Designing a minibinder for chorismate mutase

A tyrosine projects from a helix of the target, chorismate mutase, and meets side chains from the first and third helices of a 69-residue minibinder. Two alanines lie near it, with charged residues around the edges of the site.

Target sequence: MQNKPLSFSKRNLFALLLTLICTSLPAYAADSSQPGELINQRLGWMKDVAGSKAANHQPVEDLAQEKKVMASTLQLAQSQGIAPDSIKPFIQAQMDVAKAIQYRYRADWLSTPEKGWHPRPLDEVRTKISQLSTQIVEKIAQDLKAGAGHFPPAEAAFTDSLQQKNLKPADKQLLYKTLIQTHLSQ

Starting binder: SENHKKFFRMLLRELLKELPDPELAREFMRRLERAIREKDTDSELVYAYIKIEREAREAIEAAAARARR

A model of the two together, with the target as the first chain:
């Protein structure tokens, strides 16, 4: 949250005397453990994906890869106790938002190339995206299992955690709307 | 923006070369031109394009599957 929180000092000995008051404050800060921060980190790599695909004259969409990602992500979600049909809209939204960001960069670069910028190495990009994809599903499962008060995240906290150049308000709304449909298997 | 519109036209024309049914290809192009005319924001246009592109690729894949039979 924009709030300039008092820095949580590691000198908590002093804070212990004041902590009964101060510990109540972190409860309304943006939930740093909610999925939005991880989602934002993953979206941050989409500029590098777009740049690599542009340099190699590759299309943004790879439907075969998307089908593989959907299948493997649903399998992970199921193994974590998430009902696959409940999270499928969110997994699709993540891929659609990632493509939207990439298309916006590719279109911007038609008239305004970013001279001197180069994508990070593709192996690093793919590794980080894969790690974050796993972490997002695991975090959603963790929050669902923790129960009331942990999932769904507050909409404002979630959307505030999503800050990327070519990420637009409608993208954030799509991600939230689909995220909150997710539930455990029963 | 006009750059987004030009970009999406170029992309869809290239993709539709893989679709063997020319009437269906013209239908996909008409959908894109309608979206370009009707969508108020670049964000709405991008999502319209994503949907059209996915359906076009699914149609291409379905046609390929029929040919293998």
């Amino acid at each position: 949250m924009q709030n300039k929180p008092l820095s949580f000092s590691k000198r908590n000995l002093f804070a212990l005397l004041l902590t009964l008051i101060c510990t109540s404050l972190p409860a309304y800060a943006a939930d740093s453990s909610q999925p939005g921060e991880l989602i934002n980190q993953r979206l941050g790599w989409m500029k590098d994906v777009a740049g690599s695909k542009a340099a190699n004259h590759q299309p943004v969409e790879d439907l075969a890869q998307e089908k593989k990602v959907m299948a493997s992500t649903l399998q992970l979600a199921q193994s974590q106790g998430i009902a696959p049909d409940s999270i499928k809209p969110f997994i699709q939204a993540q891929m659609d938002v990632a493509k939207a960001i990439q298309y916006r960069y590719r279109a911007d670069w038609l008239s305004t190339p970013e001279k001197g910028w180069h994508p990070r190495p593709l192996d690093e990009v793919r590794t980080k995206i894969s790690q974050l994809s796993t972490q997002i599903v695991e975090k959603i499962a963790q929050d669902l299992k923790a129960g009331a008060g942990h999932f769904p995240p507050a909409e404002a906290a979630f959307t505030d955690s999503l800050q990327q150049k070519n990420l637009k308000p409608a993208d954030k709304q799509l991600l939230y709307k689909t995220l909150i449909q997710t539930h455990l298997s029963q | 923006s006009e750059n987004h519109k030009k970009f999406f036209r170029m992309l869809l024309r290239e993709l539709l070369k893989e679709l063997p049914d020319p009437e269906l290809a013209r239908e996909f192009m008409r959908r894109l031109e309608r979206a370009i005319r009707e969508k108020d924001t670049d964000s709405e246009l991008v999502y319209a394009y994503i949907k059209i592109e996915r359906e076009a690729r699914e149609a291409i894949e379905a046609a390929a599957a029929r040919a293998r039979r």

Nothing here is measured in a laboratory: every structure and outcome is a computed prediction. Each round alters the working design, the best binder so far, and is judged against it.

Round 1. Binder Val46, in the third helix, rests against target Ala100. Val46Phe would impair recognition of the target: true? True, recognition is predicted to suffer badly. No reliable bound arrangement emerges, perhaps because a phenyl ring cannot fit where the helices approach so closely. Val46 stays.

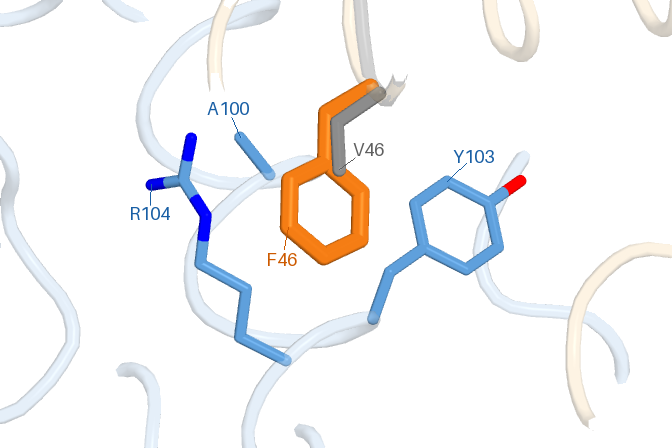
Val46Phe is shown near target Ala100, Tyr103 and Arg104, with the old side chain gray, the new one orange and target residues blue. These views use one predicted model apiece and draw its polar contacts as dashes; only those that persist from model to model count as bonds in the text.

Round 2. Binder Glu61, late in the third helix, forms a salt bridge with target Lys67. Is the Glu61Lys variant predicted to be the better binder? No, it is predicted comparable, and is not kept. The lysine finds no lasting partner, and the target's own Glu61 trades its salt bridge with binder Arg57 for one with binder Arg54. These edge charges may be able to compensate by regrouping.

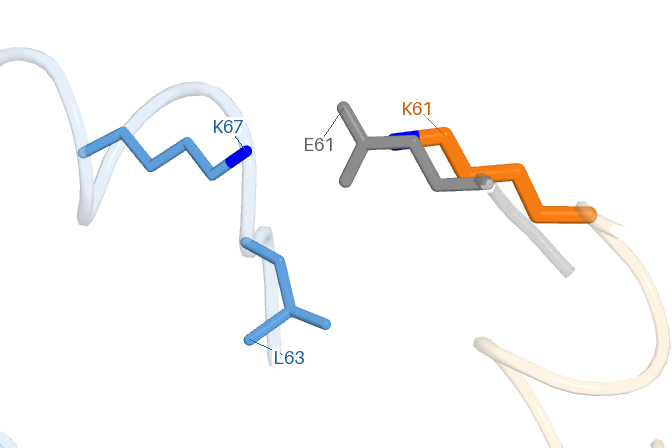
Binder Glu61Lys is shown with target Leu63 and Lys67.

Round 3. In the third helix, binder Ser43 hydrogen-bonds to target Arg104, while binder Tyr47 lies against target Asp96, Ala100 and Leu174 and hydrogen-bonds to Asp171. Does Ser43Tyr/Tyr47Asn render the binder less effective? Yes, far less effective in the prediction, so it is dropped. The complex becomes uncertain; crowding at position 43, lost packing at 47, or both could be responsible.

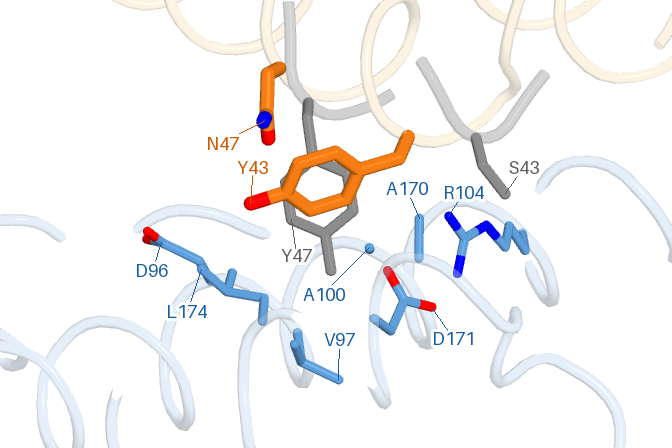
Ser43Tyr/Tyr47Asn appears with target Asp96, Ala100, Arg104 and Asp171.

Round 4. Binder Tyr47 reaches target Asp171 and Leu174, while Arg57, farther along the same helix, touches target Leu63 and pairs with target Glu61. Could Tyr47Arg/Arg57Lys boost affinity? No, predicted binding falls sharply, and neither change is kept. The binder has no dependable placement. Lysine preserves the charge at 57, so the lost ring is a plausible cause, though it is not tested alone.

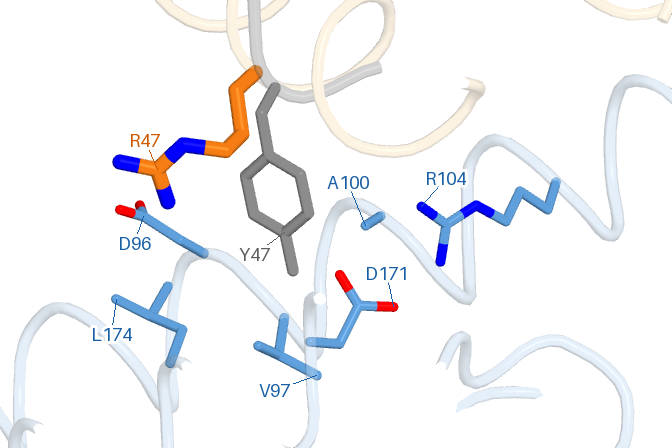
Tyr47Arg is shown among target Asp96, Arg104, Asp171 and Leu174.

Round 5. The binder's third-helix Arg54 and Arg57 form salt bridges with target Asp96 and Glu61, respectively. Say we introduce Arg54Met/Arg57Tyr: gain, loss, or no real change in binding? A large predicted loss, so both arginines stay. No convincing complex forms, possibly because two acidic target residues lose their positive partners together.

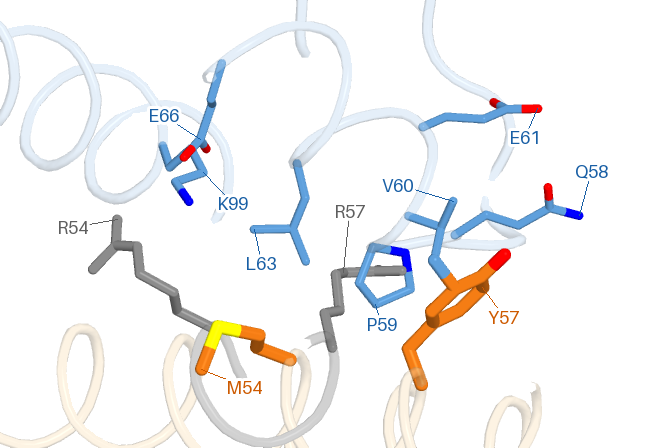
Arg54Met/Arg57Tyr appears with target Pro59, Glu61, Leu63 and Lys99.

Round 6. Binder Asn3, in the first helix, hydrogen-bonds to target Ser111, as binder Tyr47 does to target Asp171. Asn3Met/Tyr47Leu would impair recognition: true? True, computed recognition is severely impaired, and the pair is discarded. The bound position is unresolved. Leucine lacks tyrosine's reach and hydroxyl, which may matter, although the methionine could also contribute.

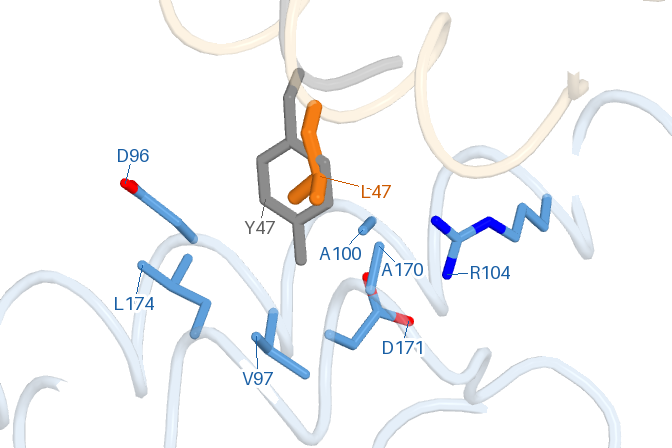
Tyr47Leu is shown with target Ala100, Asp171 and Leu174.

Round 7. Binder Ser1, at the tip of the chain, has no stable contact with the target. Is the Ser1Met variant predicted to be the better binder? Yes, predicted far better, and it becomes the working design. Met1 also makes no lasting contact. Elsewhere, binder His4 now touches target Arg104, and binder Arg57 loses its salt bridge with target Glu61. These shifts do not explain so large a gain.

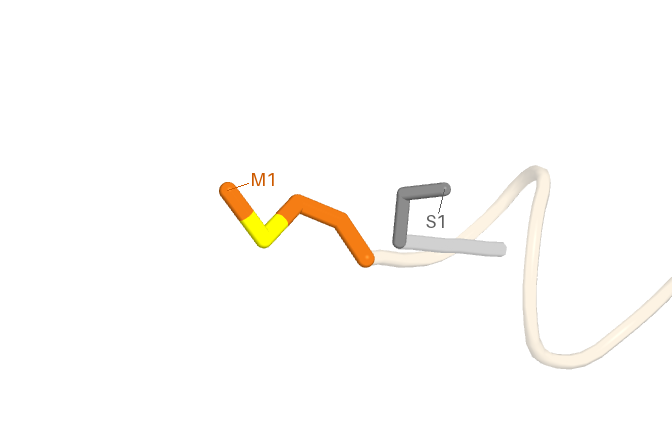
Ser1Met is shown with no target residue near enough to draw.

Round 8. In the working design's third helix, Asp42 forms a salt bridge with target Arg104, and Glu53 hydrogen-bonds to target Tyr103. Does Asp42Trp/Glu53Ile render the binder less effective? Yes, it is predicted far less effective, and is set aside. Trp42 lies against target Arg104 and Ala107, Ile53 touches target Glu61, and binder His4 leaves Arg104. The new packing apparently cannot replace the lost polar bonds, though neither change can be blamed alone.

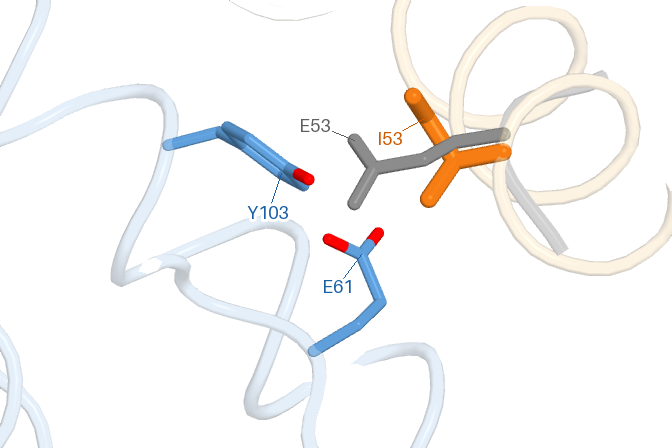
Glu53Ile appears beside target Glu61 and Tyr103.

Round 9. Binder Asn3 hydrogen-bonds to target Ser111, and binder Tyr49, in the third helix, leans on target Tyr103. Could Asn3Leu/Tyr49Trp boost affinity? Yes, predicted binding improves, and both changes join the working design. Leu3 rests against Ser111, while Trp49 both touches Tyr103 and hydrogen-bonds to it; binder His4 loses contact with target Arg104. The indole's broad face and NH may suit Tyr103, and leucine may steady the first helix, but their shares are unknown.

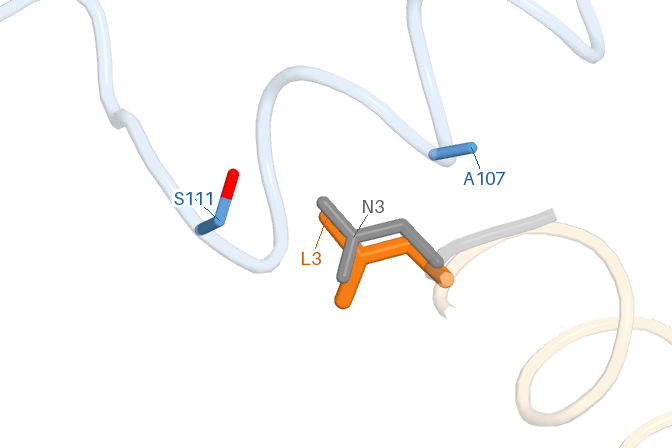
Asn3Leu is shown with target Ala107 and Ser111.

Round 10. Binder Phe8, in the first helix, sits against target Tyr103. Say we introduce Phe8Asn: gain, loss, or no real change? A predicted loss of binding, so Phe8 stays. Asn8 holds no consistent contact, probably being too short and polar to cover the tyrosine ring.

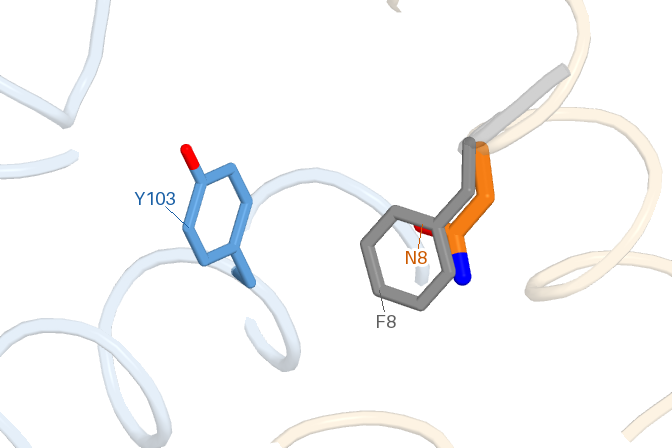
Phe8Asn is shown with target Tyr103.

Round 11. Next door, binder Phe7 covers target Arg106, Ala107 and Leu110. Phe7Asn would impair recognition: true? True, modelled recognition weakens, and the change is rejected. Asn7 touches Ala107 and Leu110 and hydrogen-bonds to target Ser111 and the Ala107 backbone. Among other shifts, target Tyr103 loses its contact with binder Leu11 and its hydrogen bond with binder Trp49. Nonpolar coverage seems worth more here than added hydrogen bonds.

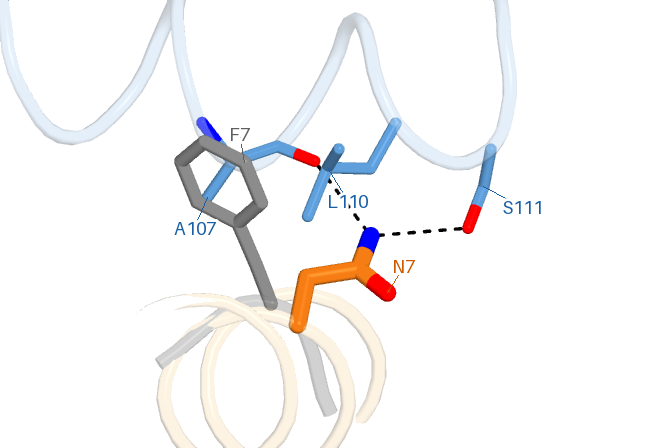
Phe7Asn appears with target Ala107, Leu110 and Ser111, the old binder overlaid on the new pose.

Round 12. Binder Phe8 touches target Tyr103, and binder Glu53 hydrogen-bonds to it while lying near the like-charged target Glu61. Is the Phe8Asp/Glu53Lys variant predicted to be the better binder? No, predicted far worse, and it is not adopted. No trustworthy complex results. Lysine might relieve the repulsion, but disturbing two partners of Tyr103 probably outweighs that.

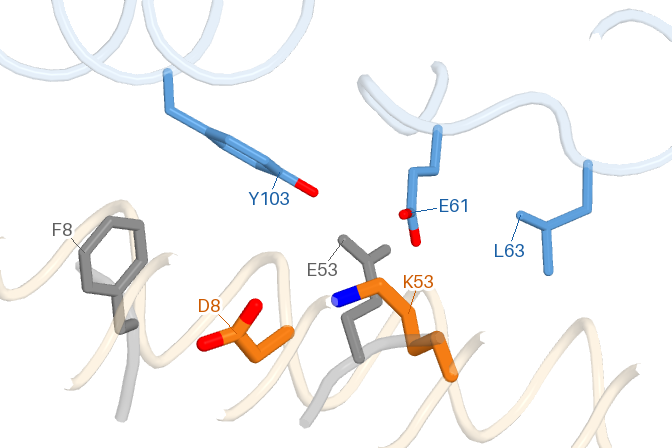
Phe8Asp/Glu53Lys is shown with target Glu61, Leu63 and Tyr103.

Round 13. Binder Phe7 lies on target Arg106, Ala107 and Leu110, and binder Arg54 pairs with target Asp96 near Lys99. Does Phe7Tyr/Arg54Glu render the binder less effective? Yes, far less effective by computation, so the working design stands. The variant cannot be placed with confidence. Glu54 may repel Asp96, and the added hydroxyl at 7 may be hard to bury.

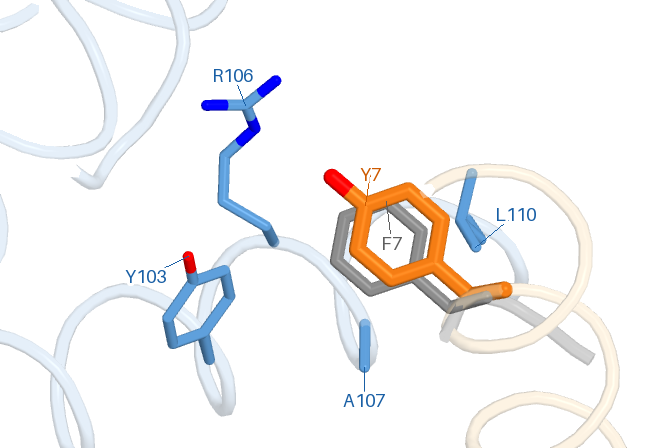
Phe7Tyr, overlaid on the earlier design's pose, appears with target Tyr103, Arg106, Ala107 and Leu110.

Round 14. Binder Phe7 covers target Arg106, Ala107 and Leu110, while binder Asp42 has no steady partner in the current working design. Could Phe7Leu/Asp42Glu boost affinity? Yes, binding is predicted to improve, and both changes are carried forward. Leu7 keeps those contacts and adds target Tyr103, while Glu42 lies against target Arg104 and forms a salt bridge. Binder Leu3 and Lys6 gain contacts with target Ala107 and Leu110, respectively. A snugger nonpolar fit, a longer acidic side chain, or both may account for the gain.

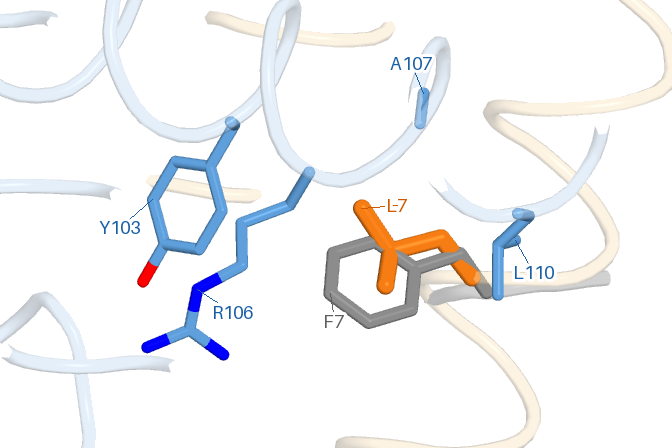
Phe7Leu is shown with target Tyr103, Arg106, Ala107 and Leu110.

Round 15. Binder His4, in the first helix, touches target Arg104 and Ala107; binder Tyr47 covers target Asp96, Ala100 and Leu174 and hydrogen-bonds to Asp171. Say we introduce His4Gln/Tyr47Ile: gain, loss, or no real change? A large predicted loss of binding, so neither is kept. Gln4 hydrogen-bonds to the backbone of target Tyr103, but Ile47 makes no lasting contact. The vacated tyrosine site is the likelier cause, though the change at 4 may share the blame.

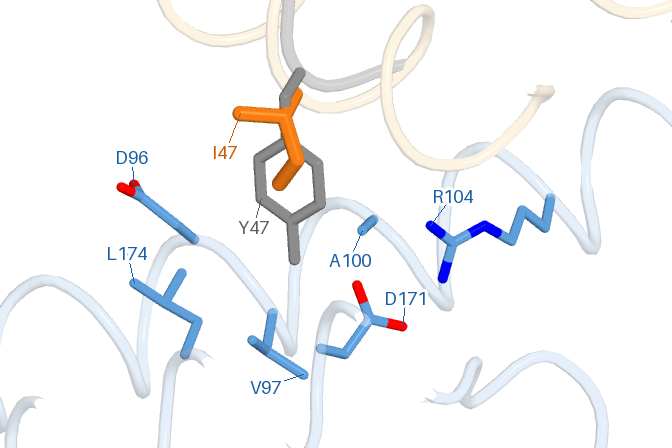
Tyr47Ile appears with target Asp96, Ala100, Asp171 and Leu174.

The best design overall carries Ser1Met/Asn3Leu/Phe7Leu/Asp42Glu/Tyr49Trp. It is predicted to bind far better than the start, with a confidently modelled interface.

Final binder: MELHKKLFRMLLRELLKELPDPELAREFMRRLERAIREKDTESELVYAWIKIEREAREAIEAAAARARR

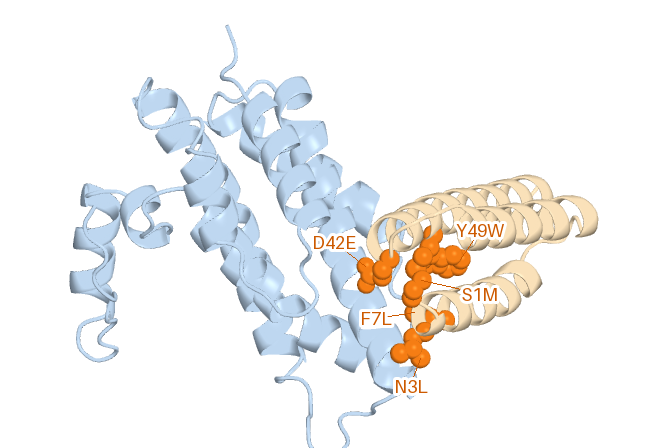
The final complex shows the target in pale blue, the binder in pale orange and side chains that differ from the start as orange spheres.

The predictions favor a binder that surrounds target Tyr103 with nonpolar side chains, here Leu7, Phe8, Leu11, Trp49 and Ile50, and offers it hydrogen bonds from Trp49 and Glu53. They favor a compact Val46 over target Ala100 and a tyrosine at 47 reaching target Asp171 and Leu174. Every variant lacking that tyrosine fares far worse, although each carries a second change.

Around this core, the favored binder sets Glu42 against target Arg104, Arg54 against target Asp96, Arg57 along target Glu61 and Leu63, and Leu3 near target Ser111. Met1 helps for reasons the contacts leave unclear, and binder position 61 tolerates a charge reversal. The predictions argue against a bulky ring at 46, short polar residues at 7 or 8, and combinations that remove the acid at 53 or the arginine at 54.